# Side-chain changes in a nanobody designed against a HicB family antitoxin

A binder at this site must cover nonpolar side chains, pair with exposed backbone and accommodate nearby charges, all on a surface made mostly of loops. The target is a HicB family antitoxin of a type II toxin-antitoxin system from unclassified Planctomycetaceae, possibly a single domain of the protein. Its site joins a helix end (L75 to R77) to loop residues including P24, F26, G78, I81, W83, D85 and L103. All structures here are models, and all effects on binding are computed estimates that no experiment has checked.

Target sequence: MTNLSAKNGSEEFKPLPQAAAESPVFSLNVHVCRTGEGVEAQAANLPGFSCCAADERTALQKLLAAVKNHVAGCLARGEVIEWIDPPKEPEDGMQHRVIPFHL

Starting nanobody: QVQLQESGGGLVQAGGSLRLSCAASGNPRGLLVMGWYRQAPGKEREFVAAITWGGSTYYADSVKGRFTISRDNAKNTVYLQMNSLKPEDTAVYYCASLIRNYWGQGTQVTVSS

Here is the predicted structure of the unmutated complex.
Amino acid sequence: MTNLSAKNGSEEFKPLPQAAAESPVFSLNVHVCRTGEGVEAQAANLPGFSCCAADERTALQKLLAAVKNHVAGCLARGEVIEWIDPPKEPEDGMQHRVIPFHL
Amino acid sequence: QVQLQESGGGLVQAGGSLRLSCAASGNPRGLLVMGWYRQAPGKEREFVAAITWGGSTYYADSVKGRFTISRDNAKNTVYLQMNSLKPEDTAVYYCASLIRNYWGQGTQVTVSS
């Protein structure tokens, strides 16, 4: 269960443009590798998310669905989404994928 | 990093209304999910409402039907319209980024009976 610790403000201040709203994209970073049973997919920027499937497309779809469910639960309970930034580095033999999804 | 500044708090009689604003700036990804929380004296901070960039909203049961969260993405501002206020709504209200766990300084809301 993610606790929202009271923290004031930002850690560092930099001037940022405010002339127009940007349309930010939440991107799920995923590491994939081939296994004897198919493909394993692991989230690199959210802890505790991985899945296996016969092919990469299915593994990514399952992982994305699990992440979407987790995010929806966090929002319903007012919990911080524990995004890892920067994402974990891939281990040897893993390939990197970026999957945008809109919030 | 995200910078958050709340405004709009004050003293109001029970049954009244207030509108809180949260001016946000900084990393655009930090603005993807914004929320309001509150903390009354002697109590733990509690979730009030959240809103995504795309406009999906979430509310604590204690405020459903009375409070409305909204945002203006062009102004990077998040609002909390509080209607039918009760003395138990008295608290310091905080704006927060749920992606980056950043918080504003808070604005006091006091509801008198």

Numbering runs sequentially along each chain and follows no antibody scheme. Every change is in the nanobody, and each mutant is built from and compared with the baseline, the best design up to that point.

## L32K

Binder L32, in CDR1, rests against target P24, F26 and L103. With lysine here, predicted binding is greatly reduced, and no reliable pose emerges. The likely cause is a charge placed among nonpolar side chains that cannot compensate for its lost water.

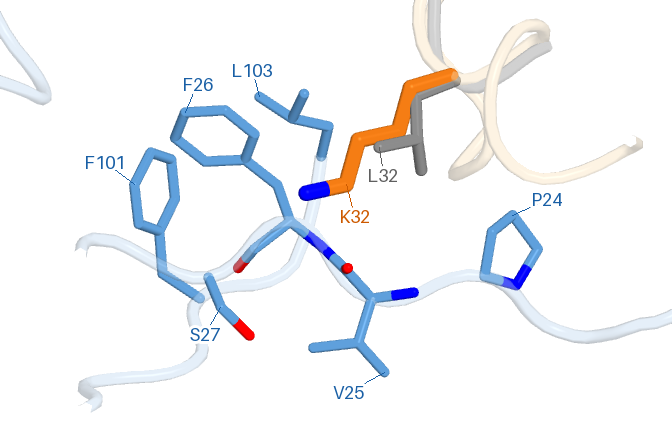
L32K on the baseline pose near target P24, F26 and L103, with the old side chain gray, the new one orange and target residues blue. In every panel, a dashed line is a polar contact in that particular model; the text counts only contacts that most of the models share.

## P28I and I99M

Binder P28, in CDR1, only grazes target E22 and P24, while I99, in CDR3, lies against target I81 and W83. The pair of changes improves predicted binding and becomes the baseline. In a shifted pose, M99 touches target F26, W83 and L103, binder V33 also reaches L103, and I28 has no consistent contact. Flexible methionine may fit this nonpolar cluster better than branched isoleucine, although neither change is tested alone.

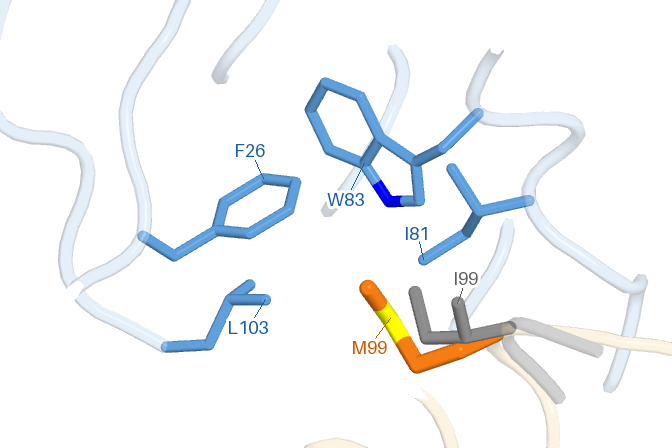
I99M beside target F26, I81, W83 and L103, with the old binder superposed on the new pose.

## Y58W

Binder Y58, in CDR2, covers L75 and A76 on the target helix. Tryptophan is strongly disfavored by the calculation. It keeps both contacts, but the pose moves and binder V33 loses target L103, suggesting that the larger ring displaces the nanobody.

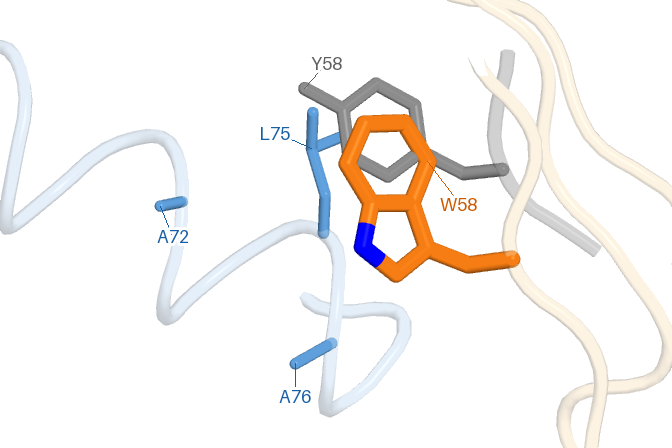
Y58W beside target A72, L75 and A76.

## S97Y

Binder S97, in CDR3, makes only glancing contact with target V80. The tyrosine mutant underperforms badly in silico and cannot be placed with confidence. There may be too little room for a ring where serine sits.

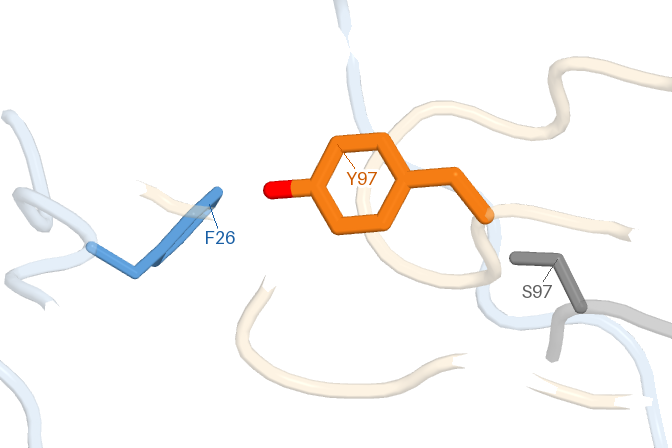
S97Y with target F26.

## L32R and L98Y

Binder L32 meets target P24, F26 and L103, while L98, in CDR3, lies on target G78 and forms a backbone hydrogen bond with target I81. Predicted binding falls sharply, leaving no dependable pose. Arginine probably repeats the problem of lysine, so the tyrosine's share is unknown.

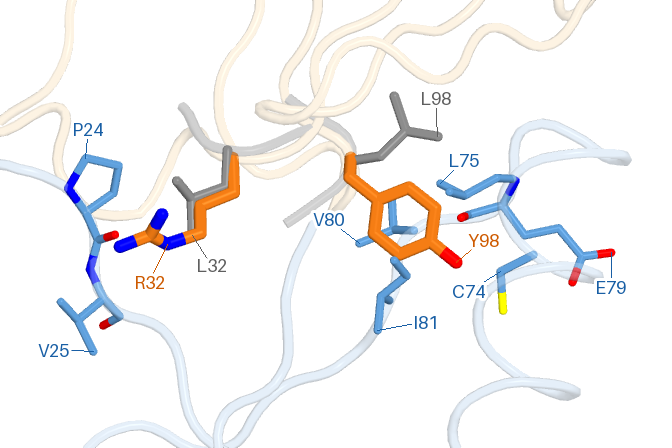
L32R and L98Y on the baseline pose near target P24, V25, L75, V80 and I81.

## W53I and R100L

Binder W53, in CDR2, leans on target P24, and R100, in CDR3, forms a salt bridge with target D85. The calculation heavily disfavors this mutant and finds no convincing pose. An aromatic contact and a charge pair are removed together, and either loss could be responsible.

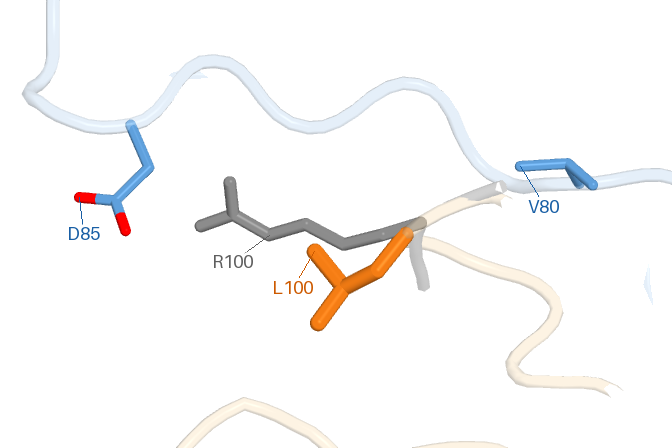
R100L on the baseline pose near target V80 and D85.

## T52S

Binder T52, in CDR2, touches target L103. Serine reduces predicted binding. The L103 contact survives in an altered pose, and binder W53 picks up target A21. The contacts do not explain the decline, though threonine's methyl group may give a snugger fit.

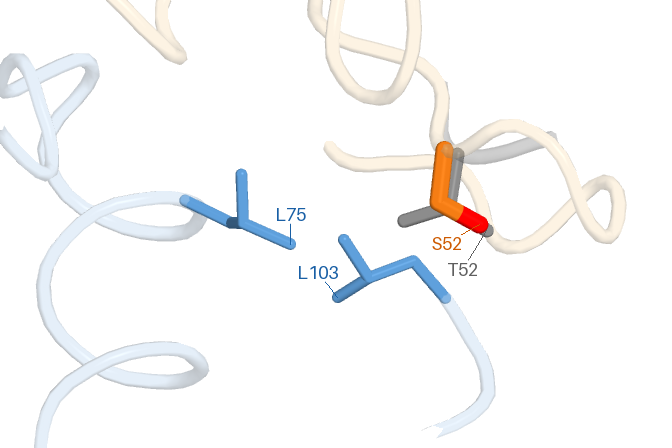
T52S beside target L75 and L103.

## R29N and L98Y

Binder R29, in CDR1, also forms a salt bridge with target D85, and L98 sits against target G78 and the I81 backbone. This mutant underperforms by a wide margin in silico, with its pose uncertain. L98Y has now appeared in two heavily disfavored mutants, hinting at crowding by the ring, but never on its own.

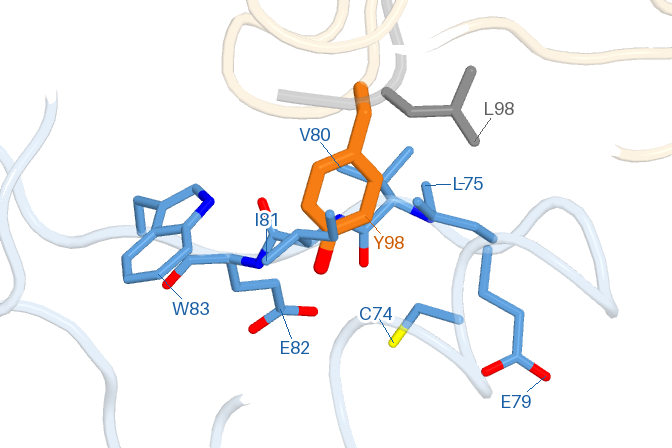
L98Y on the baseline pose near target L75, V80, I81 and W83.

## W53L

The contact of binder W53 with target P24 is now probed alone. Predicted binding is much reduced. Leucine still reaches P24, and binder M99 gains target I81 as the pose shifts. However, binder L32 loses P24, V33 loses target L103, and G54 loses its backbone hydrogen bond to L103. The broad indole ring appears to keep these neighbors in position.

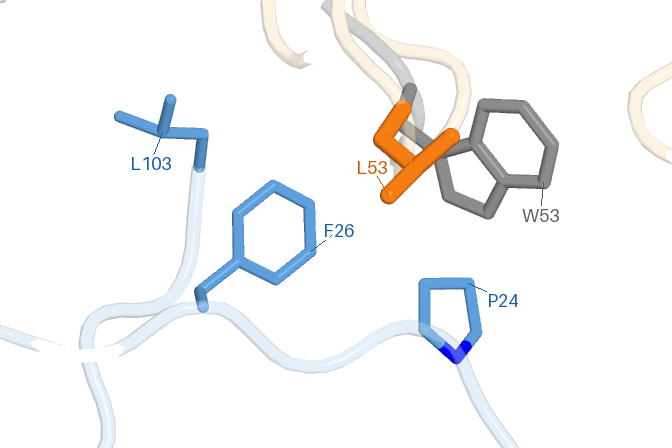
W53L beside target P24, F26 and L103.

## L32Y and M99I

Binder L32 contacts target P24, F26 and L103, and M99 contacts target F26, W83 and L103. The calculation disfavors the combination. In the new pose, Y32 retains P24 and F26, while I99 meets target F26, I81 and W83. Neither reaches L103, nor does binder V33, so poorer coverage of that leucine is a plausible cause.

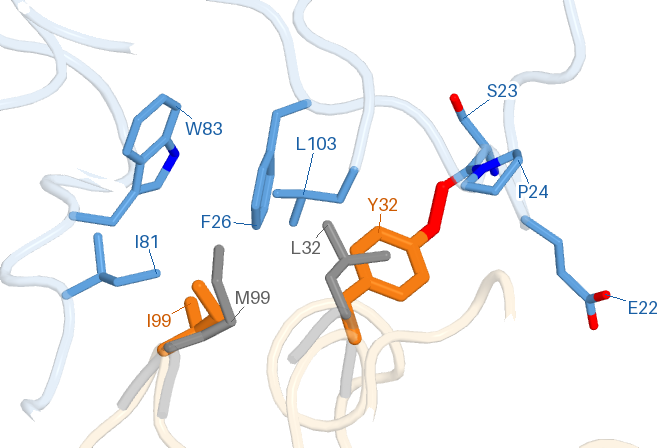
L32Y and M99I beside target P24, F26, I81, W83 and L103.

## L32Y and Y58W

These changes enlarge binder L32, at target P24, F26 and L103, and binder Y58, at target L75 and A76. Predicted binding drops steeply, and the model settles on no trustworthy pose. Y58W is costly by itself, and L32Y evidently does not rescue it.

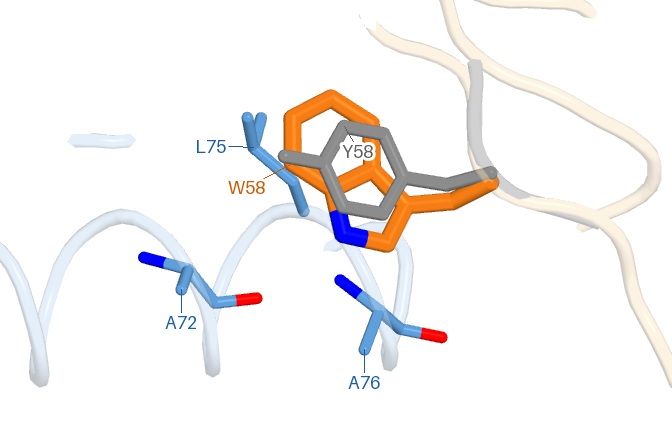
Y58W on the baseline pose near target A72, L75 and A76.

## Y58F

Phenylalanine removes only the hydroxyl from binder Y58, which lies over target L75 and A76. Predicted binding is essentially unchanged, and the baseline keeps tyrosine. F58 holds L75 but not A76, suggesting that ring size matters more than the hydroxyl.

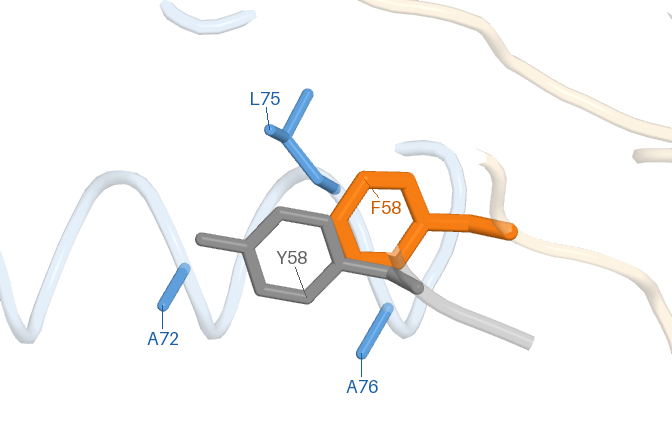
Y58F beside target A72, L75 and A76.

## L32V and T52S

Binder L32 and T52 both touch target L103, and L32 also meets target P24 and F26. The mutant underperforms severely in silico and yields no credible pose. The loss exceeds that of T52S alone, so valine may be too short to fill the space leucine occupies.

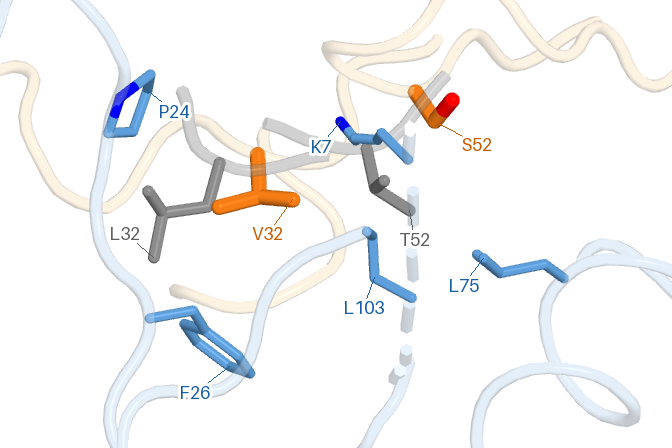
L32V and T52S near target P24, F26, L75 and L103.

## R29S and N101P

Binder R29 pairs with target D85, whereas N101, in CDR3, has no persistent target contact in this baseline. Predicted binding is reduced. Neither new residue engages the target steadily. The salt bridge is lost with nothing in its place, and proline may also distort CDR3.

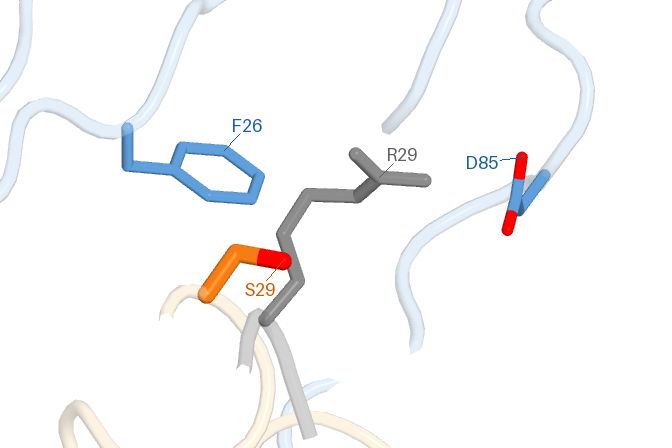
R29S near target F26 and D85.

## R29I and G30S

Binder R29, the partner of target D85, changes along with its neighbor G30, which makes no lasting target contact. This mutant outperforms the baseline in silico and replaces it. I29 gives up the salt bridge and lies against target F26, while S30 remains unengaged. Nonpolar packing may more than repay the lost charge pair, though serine could also help by stiffening CDR1.

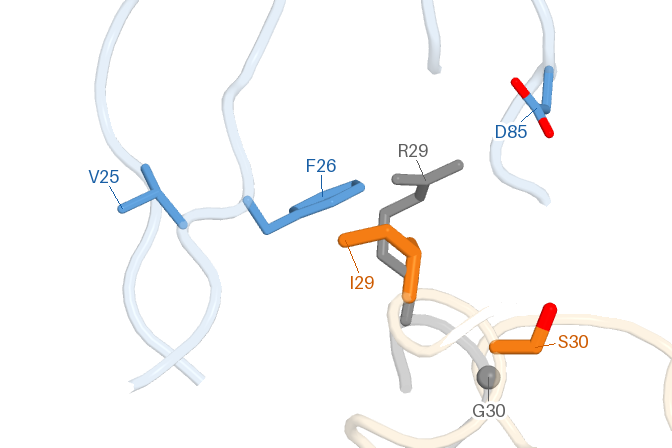
R29I and G30S near target V25, F26 and D85.

## Y58N and L98W

Binder Y58 covers target L75 and A76, and L98 adjoins target G78 and the I81 backbone. The calculation strongly disfavors the pair, and the pose is unresolved. Asparagine may leave the helix uncovered, or tryptophan may crowd the backbone pairing, but the effects cannot be separated.

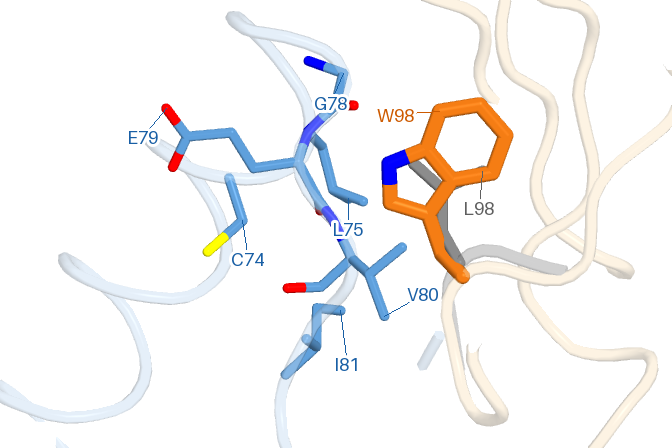
L98W on the baseline pose near target L75, G78, V80 and I81.

## S56T

Binder S56, in CDR2, has no regular contact with the target. Threonine improves predicted binding and is carried forward. It makes no steady contact either, so the interface offers no explanation, although a branched side chain might steady the loop.

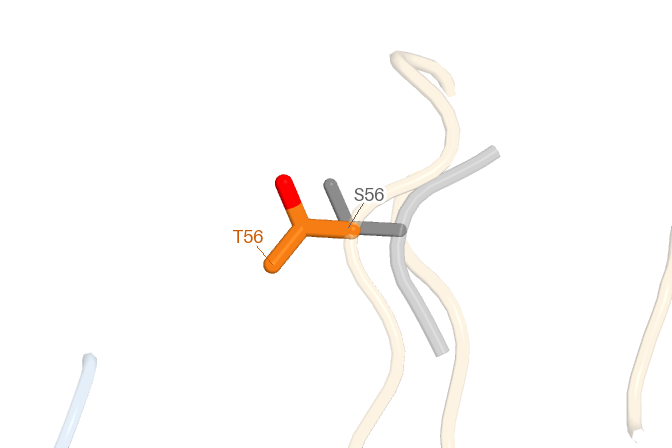
S56T, with no target residue near enough to be drawn.

## The resulting design

The best design carries P28I, R29I, G30S, S56T and I99M. It far outperforms the starting nanobody in silico, and its interface is modeled with confidence. In this model, binder I28 touches target P24 and binder N101 touches target V80.

Final nanobody: QVQLQESGGGLVQAGGSLRLSCAASGNIISLLVMGWYRQAPGKEREFVAAITWGGTTYYADSVKGRFTISRDNAKNTVYLQMNSLKPEDTAVYYCASLMRNYWGQGTQVTVSS

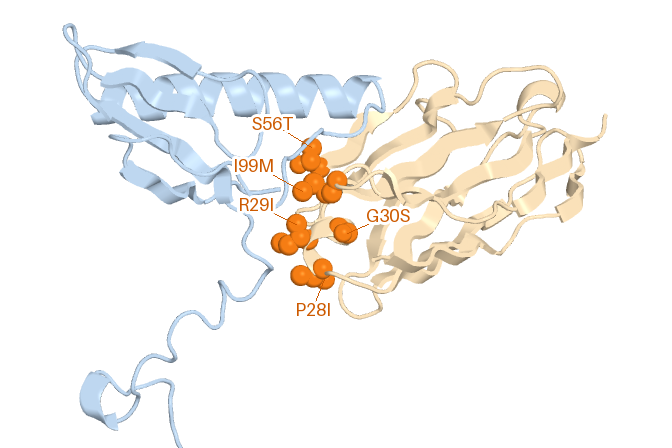
The final complex, with the target pale blue, the binder pale orange and side chains that differ from the start as orange spheres.

## What this target wants from a binder

The predictions favor closely fitted nonpolar side chains over target P24, F26, W83 and L103. In the binder, that means leucine at 32, tryptophan at 53 and threonine at 52, with V33 bridging target L75 and L103. Methionine at 99 and isoleucine at 29 also suit this surface, although each arrived with a second change. At the target helix, binder position 58 accepts tyrosine or phenylalanine.

The favored designs also keep hydrogen bonds to the target backbone, from binder Y37 to G78, G54 to L103 and L98 to I81, along with binder F47 against target R77 and G78. The salt bridge from binder R100 to target D85 persists, though its value is not isolated, while that from R29 appears replaceable.

The calculations argue against positive charge at binder position 32, smaller side chains at 52 or 53, tryptophan at 58 and tyrosine at 97. On the weaker evidence of paired changes, they also disfavor valine or tyrosine at 32 and aromatic rings at 98. Across this site, fit appears to count for more than added bulk.